The target is a GST C-terminal domain-containing protein from Alphaproteobacteria.

Target sequence: MLPADARLRARARETSRFHDTRLEPLLRGCFAHVAPATRDLEIVSANLSLLEKRLGQLALMVAPSPLLFGDQLTITDCGFVPSFALMKTLSGVFDFDLKMPQKLADYESALTAHPSVAAHNTAYYAALEAWVASKFA

Starting minibinder: FEEELRSFARELEKMFGDEEIEPAFILYYIGYFLVLFDLVKENSDLSDEEIYEIVMEILKEEMQEMMEERRQ

The predicted pose of the binder on its target:
């Protein structure tokens, strides 16, 4: 679950904290704007543009190989699963070309291919699409 | 496992009480739960119920920290 040595455990905590405090809130900040009646595209654009900047910062912090800390899934990876799904779903909703550094795009691909993620991924995206549809009804 | 997922979803709704919460917020933590549950299962011999308790405790701590930040 946690990386084996103390340096890796410290980096795992740093990465989780960055995700939880710098990335995820920008995605969450877009939720109220999915419904056309409550949409403020200036706020959405600001959130997604800042998300791009923070993805650039994340790319400097991590060296996936192919997951954050090697071949095995760790607890640090788990929060990125729904965050990547939301990045894709919300980018589609708002027609925003979210630019992701290649290092992180490769990481996302490896994470999505992992059996623990792949087992649920189709159903999870379907649930997100159903949520989106509910905001347009 | 599906029984545990349904219990998790109900627990999330209880944690937010009478507040109207965006369903996507719940879906975020469901996505986290799905992967984390499998991670613990693959690394233990625990029953699904035991895994649920571990995963629930981890995710409640994450959510409480996030909720404290929102109140500031």
């Amino acid at each position: 679950m946690l990386p084996a040595d103390a340096r890796l455990r410290a980096r795992a905590r740093e990465t989780s904290r960055f995700h939880d405090t710098r990335l995820e809130p920008l995605l969450r900040g877009c939720f109220a704007h999915v419904a056309p009646a409550t949409r403020d595209l200036e706020i959405v654009s600001a959130n997604l543009s800042l998300l791009e900047k923070r993805l650039g910062q994340l790319a400097l912090m991590v060296a996936p190989s192919p997951l954050l800390f090697g071949d095995q899934l760790t607890i640090t990876d788990c929060g990125f699963v729904p965050s990547f799904a939301l990045m894709k779903t919300l980018s589609g909703v708002f027609d925003f070309d979210l630019k992701m550094p290649q290092k992180l795009a490769d990481y996302e691909s490896a994470l999505t291919a992992h059996p623990s993620v792949a087992a649920h991924n189709t159903a999870y995206y379907a649930a997100l699409e159903a949520w989106v549809a509910s905001k347009f009804a | 496992f599906e029984e545990e997922l349904r219990s998790f979803a109900r627990e999330l709704e209880k944690m937010f009480g009478d507040e109207e919460i965006e369903p996507a917020f719940i879906l975020y933590y469901i996505g986290y739960f799905l992967v984390l549950f499998d991670l613990v299962k693959e690394n233990s011999d625990l029953s699904d119920e035991e895994i649920y308790e571990i995963v629930m405790e981890i995710l409640k701590e994450e959510m409480q920290e996030m909720m404290e930040e929102r109140r500031q």

All structures and outcomes here are a model's predictions, not measurements, and real binding may differ.

## Design 1: V35Y+D38L

On binder helix 2, Val35 sat against target Cys78, Val81 and Val117, while Asp38 touched target Ser116 and hydrogen-bonded to His120. Predicted binding was far weaker than for the starting design, the first reference. The model could not place the binder reliably. Tyrosine may be too bulky here, though losing the aspartate could also matter.

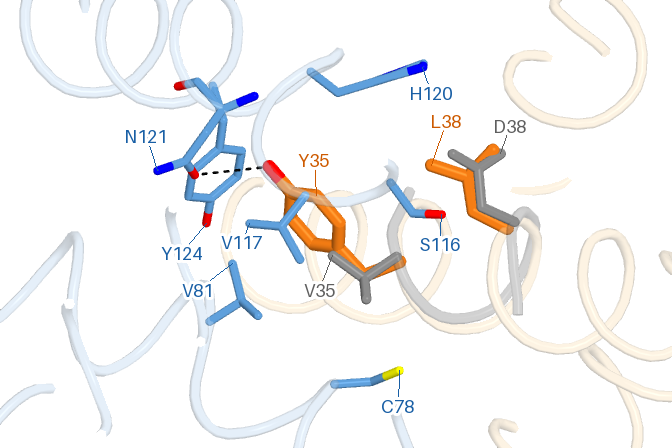
V35Y+D38L, with old side chains gray, new ones orange, and target residues, including Cys78, Val81 and His120, blue. In every panel, a dashed line is a polar contact in that particular model; only those that persist from model to model count as bonds in the text.

## Design 2: V35L+L36E

Val35 grew more modestly, and its neighbor Leu36, which lay against target Ile75 and Cys78, became acidic. This design was predicted to bind more weakly. Both positions kept their partners, so the likely cost was pressing a carboxylate against a nonpolar patch.

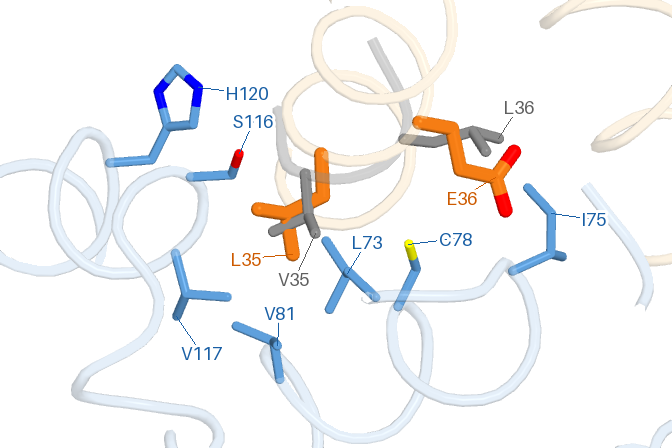
V35L+L36E beside target Ile75, Cys78, Val81 and Val117.

## Design 3: Y28F+Y32V+L34I

On helix 2, Tyr28 hydrogen-bonded to target His19 and the Gly79 backbone, its ring meeting target Glu24, Pro82, Ser83 and Leu86. Binder Tyr32 covered target Cys78 and Gly79, and Leu34 touched target His120. Binding became far less likely, by the model. No dependable pose emerged; two new β-branched residues may have strained the helix or left gaps.

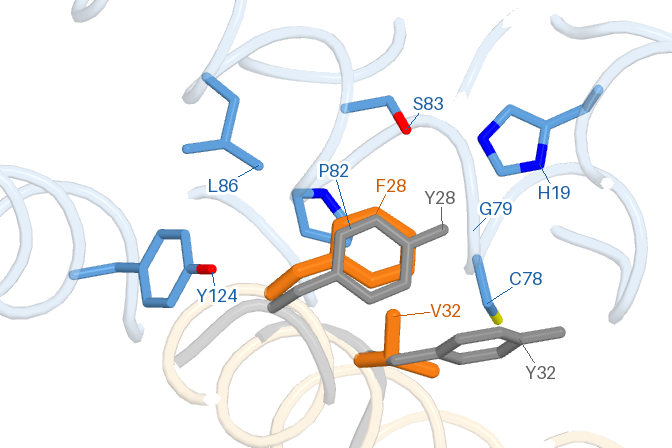
Y28F+Y32V laid onto the earlier pose, near target His19, Cys78 and Pro82.

## Design 4: F25S+Y28F

Tyr28 again lost its hydroxyl, and Phe25, which leaned on target Arg28, lost its ring. Predicted binding was about the same. Ser25 only grazed the target, while Phe28 rested against target His19, Glu24 and Pro82, suggesting that the tyrosine's hydrogen bonds were dispensable.

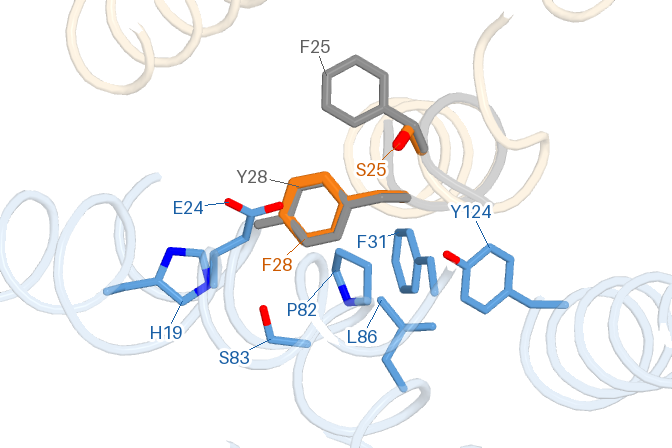
F25S+Y28F with target His19, Glu24, Phe31 and Pro82.

## Design 5: Y28G+Y32S

These mutations removed both binder rings lying over the target stretch from Cys78 to Leu86. The model predicted weaker binding. The binder moved, leaving Gly28 without a lasting contact and Ser32 hydrogen-bonded to target Glu14 and Arg17. The rings probably help hold the original pose.

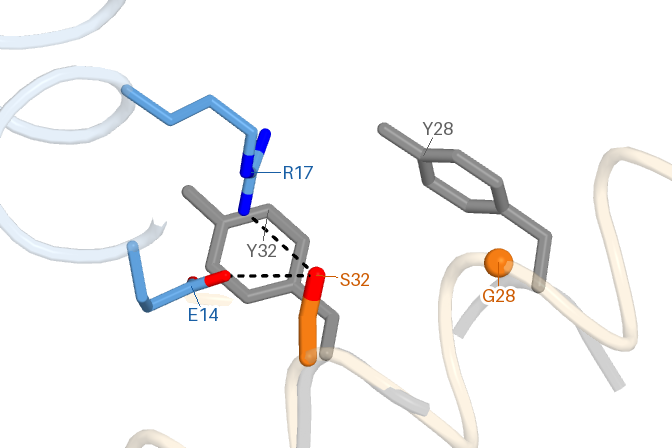
Y28G+Y32S near target Glu14 and Arg17, with the old binder laid onto the new pose.

## Design 6: V35L+E62P

Val35, beside target Val81, changed along with helix 3's Glu62, which sat near the like-charged target Asp20. Predicted binding hardly moved. Leu35 additionally reached target His120 and Pro62 met Asp20, but binder Leu27 lost its backbone hydrogen bond to target Tyr124 and some packing. Gains and losses may have cancelled.

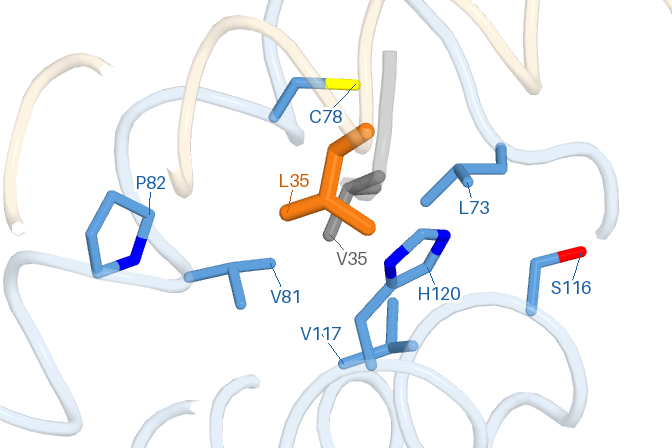
V35L among target Cys78, Val81, Val117 and His120.

## Design 7: F25S+G31S+L36Q

Along helix 2, Phe25 touched target Arg28, Gly31 skimmed target Pro82 and Tyr124, and Leu36 met target Ile75 and Cys78. The design was less likely to bind, by the model. In a different pose, neither serine held a contact and Gln36 hydrogen-bonded to target Glu14. As in design 2, polarity at position 36 is a plausible cause.

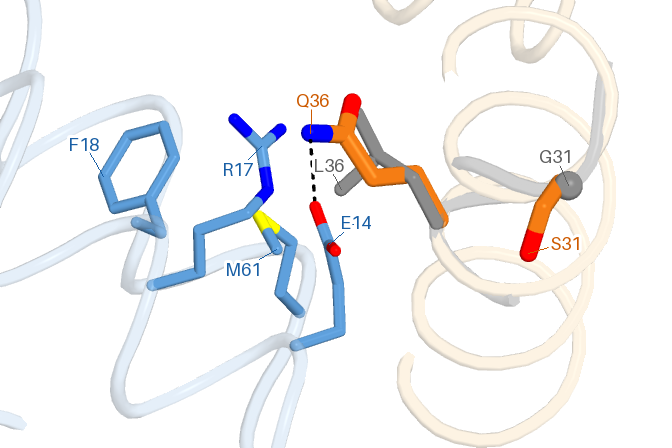
G31S+L36Q near target Glu14 and Met61, with the old binder laid onto the new pose.

## Design 8: F1H+L39W

The binder's N-terminal Phe1 touched target His120, and Leu39 on helix 2 fitted against target Leu73, Thr74 and Ile75. Predicted binding fell sharply. With no reliable pose the cause is uncertain, but tryptophan may overfill the leucine's space.

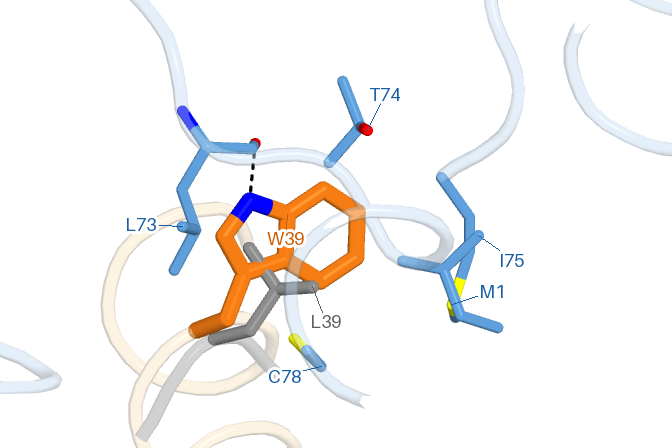
L39W beside target Leu73, Thr74 and Ile75.

## Design 9: Y28F+G31S+E62P

Tyr28 had hydrogen-bonded to target His19 and Gly79, Gly31 had scarcely reached target Pro82 and Tyr124, and Glu62 had faced target Asp20. The combination was predicted to bind more tightly and became the reference.

Phe28 kept the ring's packing, Ser31 settled against target Pro82 and Tyr124, and Pro62 met Asp20 without repulsion. Binder Glu61 also gained a salt bridge to target Arg17. Filling a small gap and relieving a charge conflict may both have helped, but each mutation had appeared before in a design that gained nothing, so none earns the credit alone.

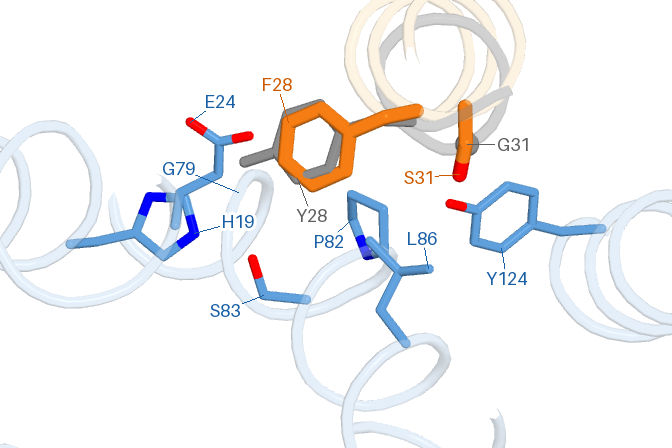
Y28F+G31S with target Glu24, Pro82, Leu86 and Tyr124.

## Design 10: Y32W+V35H

In the new reference, Tyr32 covered target Cys78 and Gly79 and hydrogen-bonded to Asp20, while Val35 touched target Cys78, Val81 and His120. Predicted binding was much weaker, and the model settled on no clear pose. Together with design 1, this hints that rings fit poorly at position 35, although the tryptophan could share the blame.

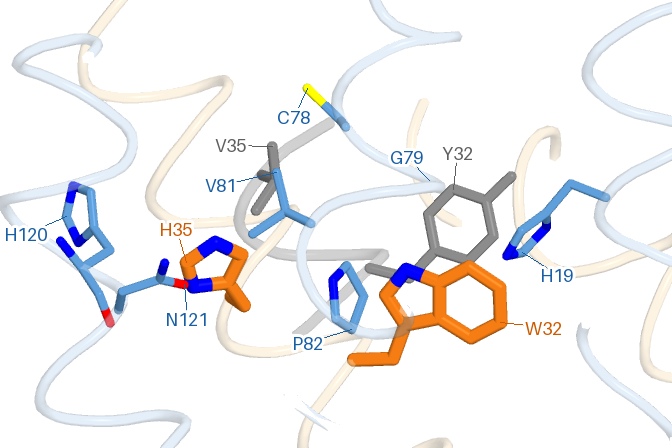
Y32W+V35H near target Cys78, Gly79, Val81 and His120.

## Design 11: F25Y+E69D

Binder Phe25 lay against target Arg28 and Phe31; Glu69 on helix 3 touched target Pro25 and paired with Arg28. The model predicted stronger binding, and both mutations were carried forward. Tyr25 kept the same partners, and the shorter Asp69 retained the salt bridge while nestling against Arg28. A snugger fit around that arginine may be the reason, though binder Glu42 also gained a hydrogen bond to target Ser116.

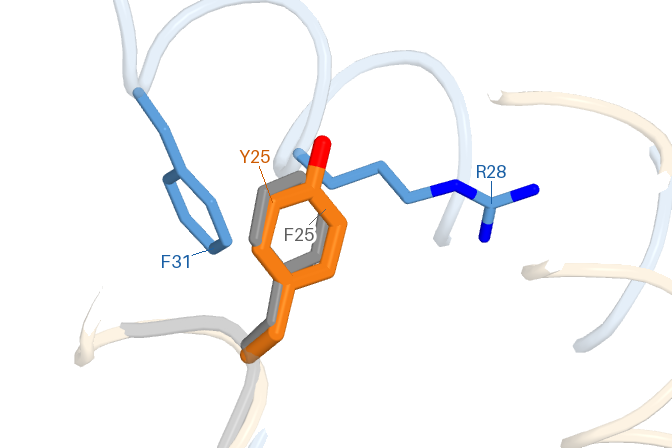
F25Y beside target Arg28 and Phe31.

## Design 12: L39E+M66F+D69L

Leu39 contacted target Leu73, Thr74 and Ile75, while helix 3's Met66 and Asp69 engaged target Arg28. This design was predicted to bind far more weakly. Glu39 kept only Leu73, Phe66 stayed on Arg28, and Leu69 touched target Pro25 with the salt bridge gone. Charging a nonpolar contact and removing an ion pair could each have hurt.

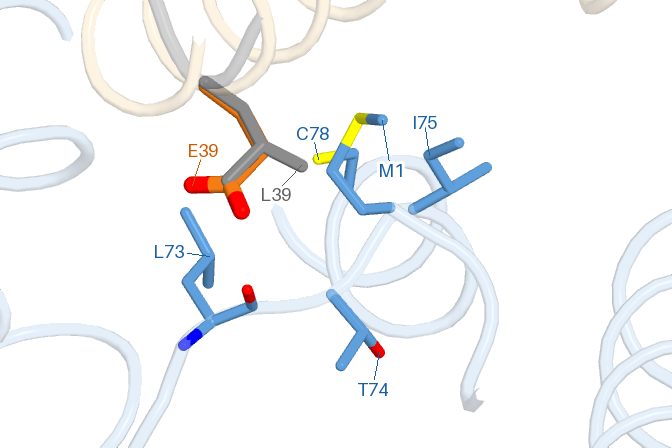
L39E with target Leu73, Thr74 and Ile75.

## Design 13: S7K+E61Q

Ser7 on helix 1 had no consistent target contact, whereas Glu61 on helix 3 formed salt bridges with target Arg13 and Arg17. Binding became more likely, by the model, making this the reference. Lys7 stayed off the interface, and Gln61 still touched Arg17 but lost both salt bridges. The contacts do not explain the gain.

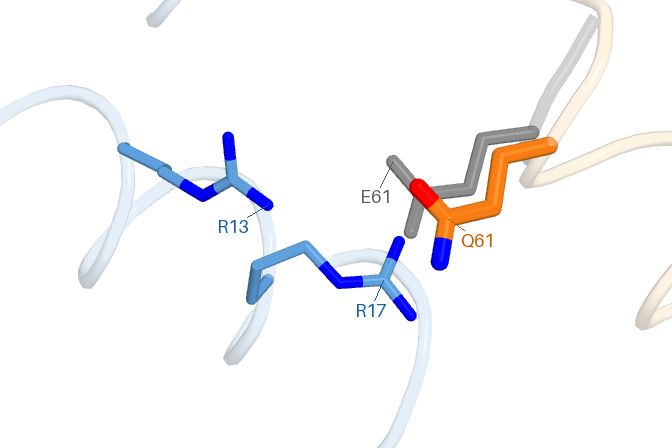
E61Q beside target Arg13 and Arg17.

## Design 14: P23E+M63I

Pro23, at the start of helix 2, rested on target Trp131; Met63 on helix 3 had no regular target partner. Predicted binding was essentially unchanged, and the reference stayed. Glu23 only brushed Trp131 and Ile63 remained unengaged, so the proline's contact seems expendable.

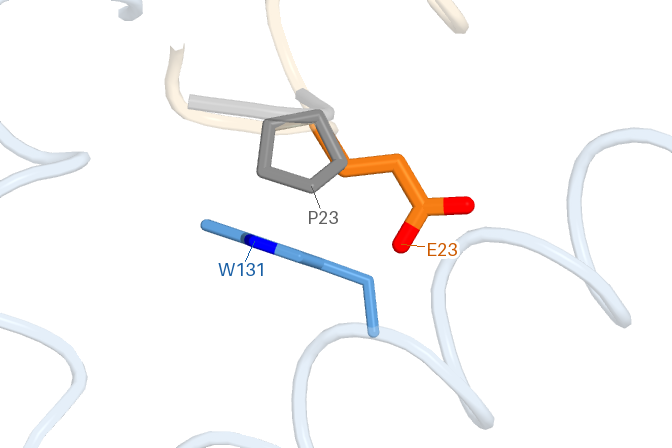
P23E next to target Trp131.

## Design 15: Y32V+Q64D

Tyr32 lay over target Cys78 and Gly79, while Gln64 on helix 3 was off the interface. Predicted binding dropped steeply, leaving no trustworthy pose. Y32V, shared with design 3, is the likelier cause: a flat ring can cover the backbone exposed at a glycine, which valine probably cannot reach.

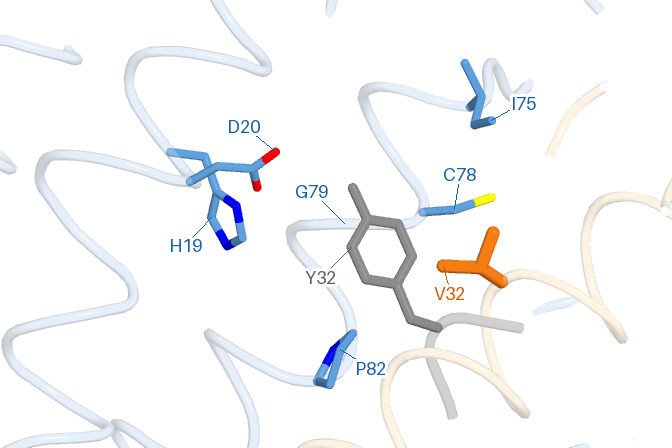
Y32V near target Asp20, Cys78 and Gly79.

## Design 16: F1S+Y25S

By now Phe1 had no stable contact, while Tyr25 leaned on target Arg28 and Phe31. The model saw little difference in binding, and neither mutation was kept. Ser1 remained free and Ser25 hardly reached the target. As in design 4, a ring at position 25 appeared optional.

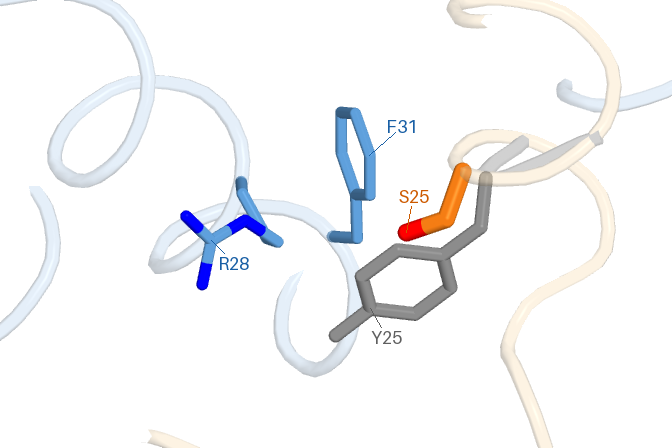
Y25S with target Arg28 and Phe31.

## Design 17: R6K+L36E

Arg6 on helix 1 made no persistent contact, and Leu36 still sat against target Ile75 and Cys78. Predicted binding was far weaker, with no convincing placement of the binder. Since R6K is conservative, the glutamate was probably responsible, echoing designs 2 and 7.

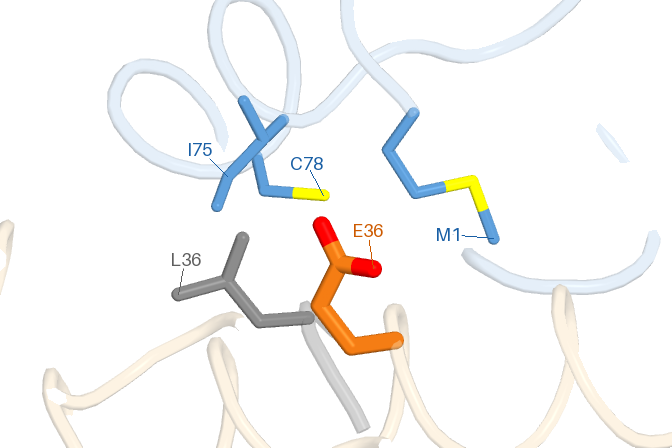
L36E beside target Met1, Ile75 and Cys78.

## The final design and what the target favors

Design 13 was the best, carrying S7K+F25Y+Y28F+G31S+E61Q+E62P+E69D. It was predicted to bind far more tightly than the start, with a confidently modelled interface.

Final sequence: FEEELRKFARELEKMFGDEEIEPAYILFYISYFLVLFDLVKENSDLSDEEIYEIVMEILKQPMQEMMEDRRQ

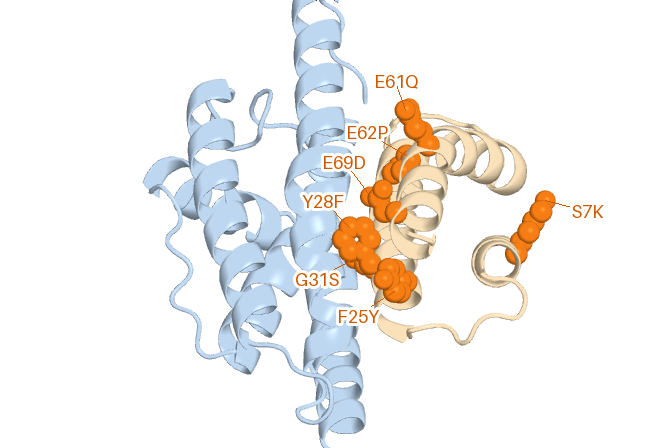
The final complex, with the target pale blue, the binder pale orange and side chains differing from the start as orange spheres.

The predictions favor a largely nonpolar face on binder helix 2, laid along the target from Leu73 to Leu86. It carries an aromatic ring at position 28, with no hydroxyl needed, tyrosine at 32, valine or leucine at 35, and leucines at 36 and 39. Serine fits at 31. Toward the ends, binder Glu22 and Ala24 meet target Trp131, and Asp38 hydrogen-bonds to target His120, though their importance was not isolated. Positions 23 and 25 appear tolerant.

On helix 3, the favored designs put an uncharged residue at 62, opposite target Asp20, and an acid at 69, paired with target Arg28.

Because mutations always came in groups, these preferences are inferences. The predictions argue against polar or charged residues at 36, glutamate or tryptophan at 39, rings at 35, and small side chains at 32.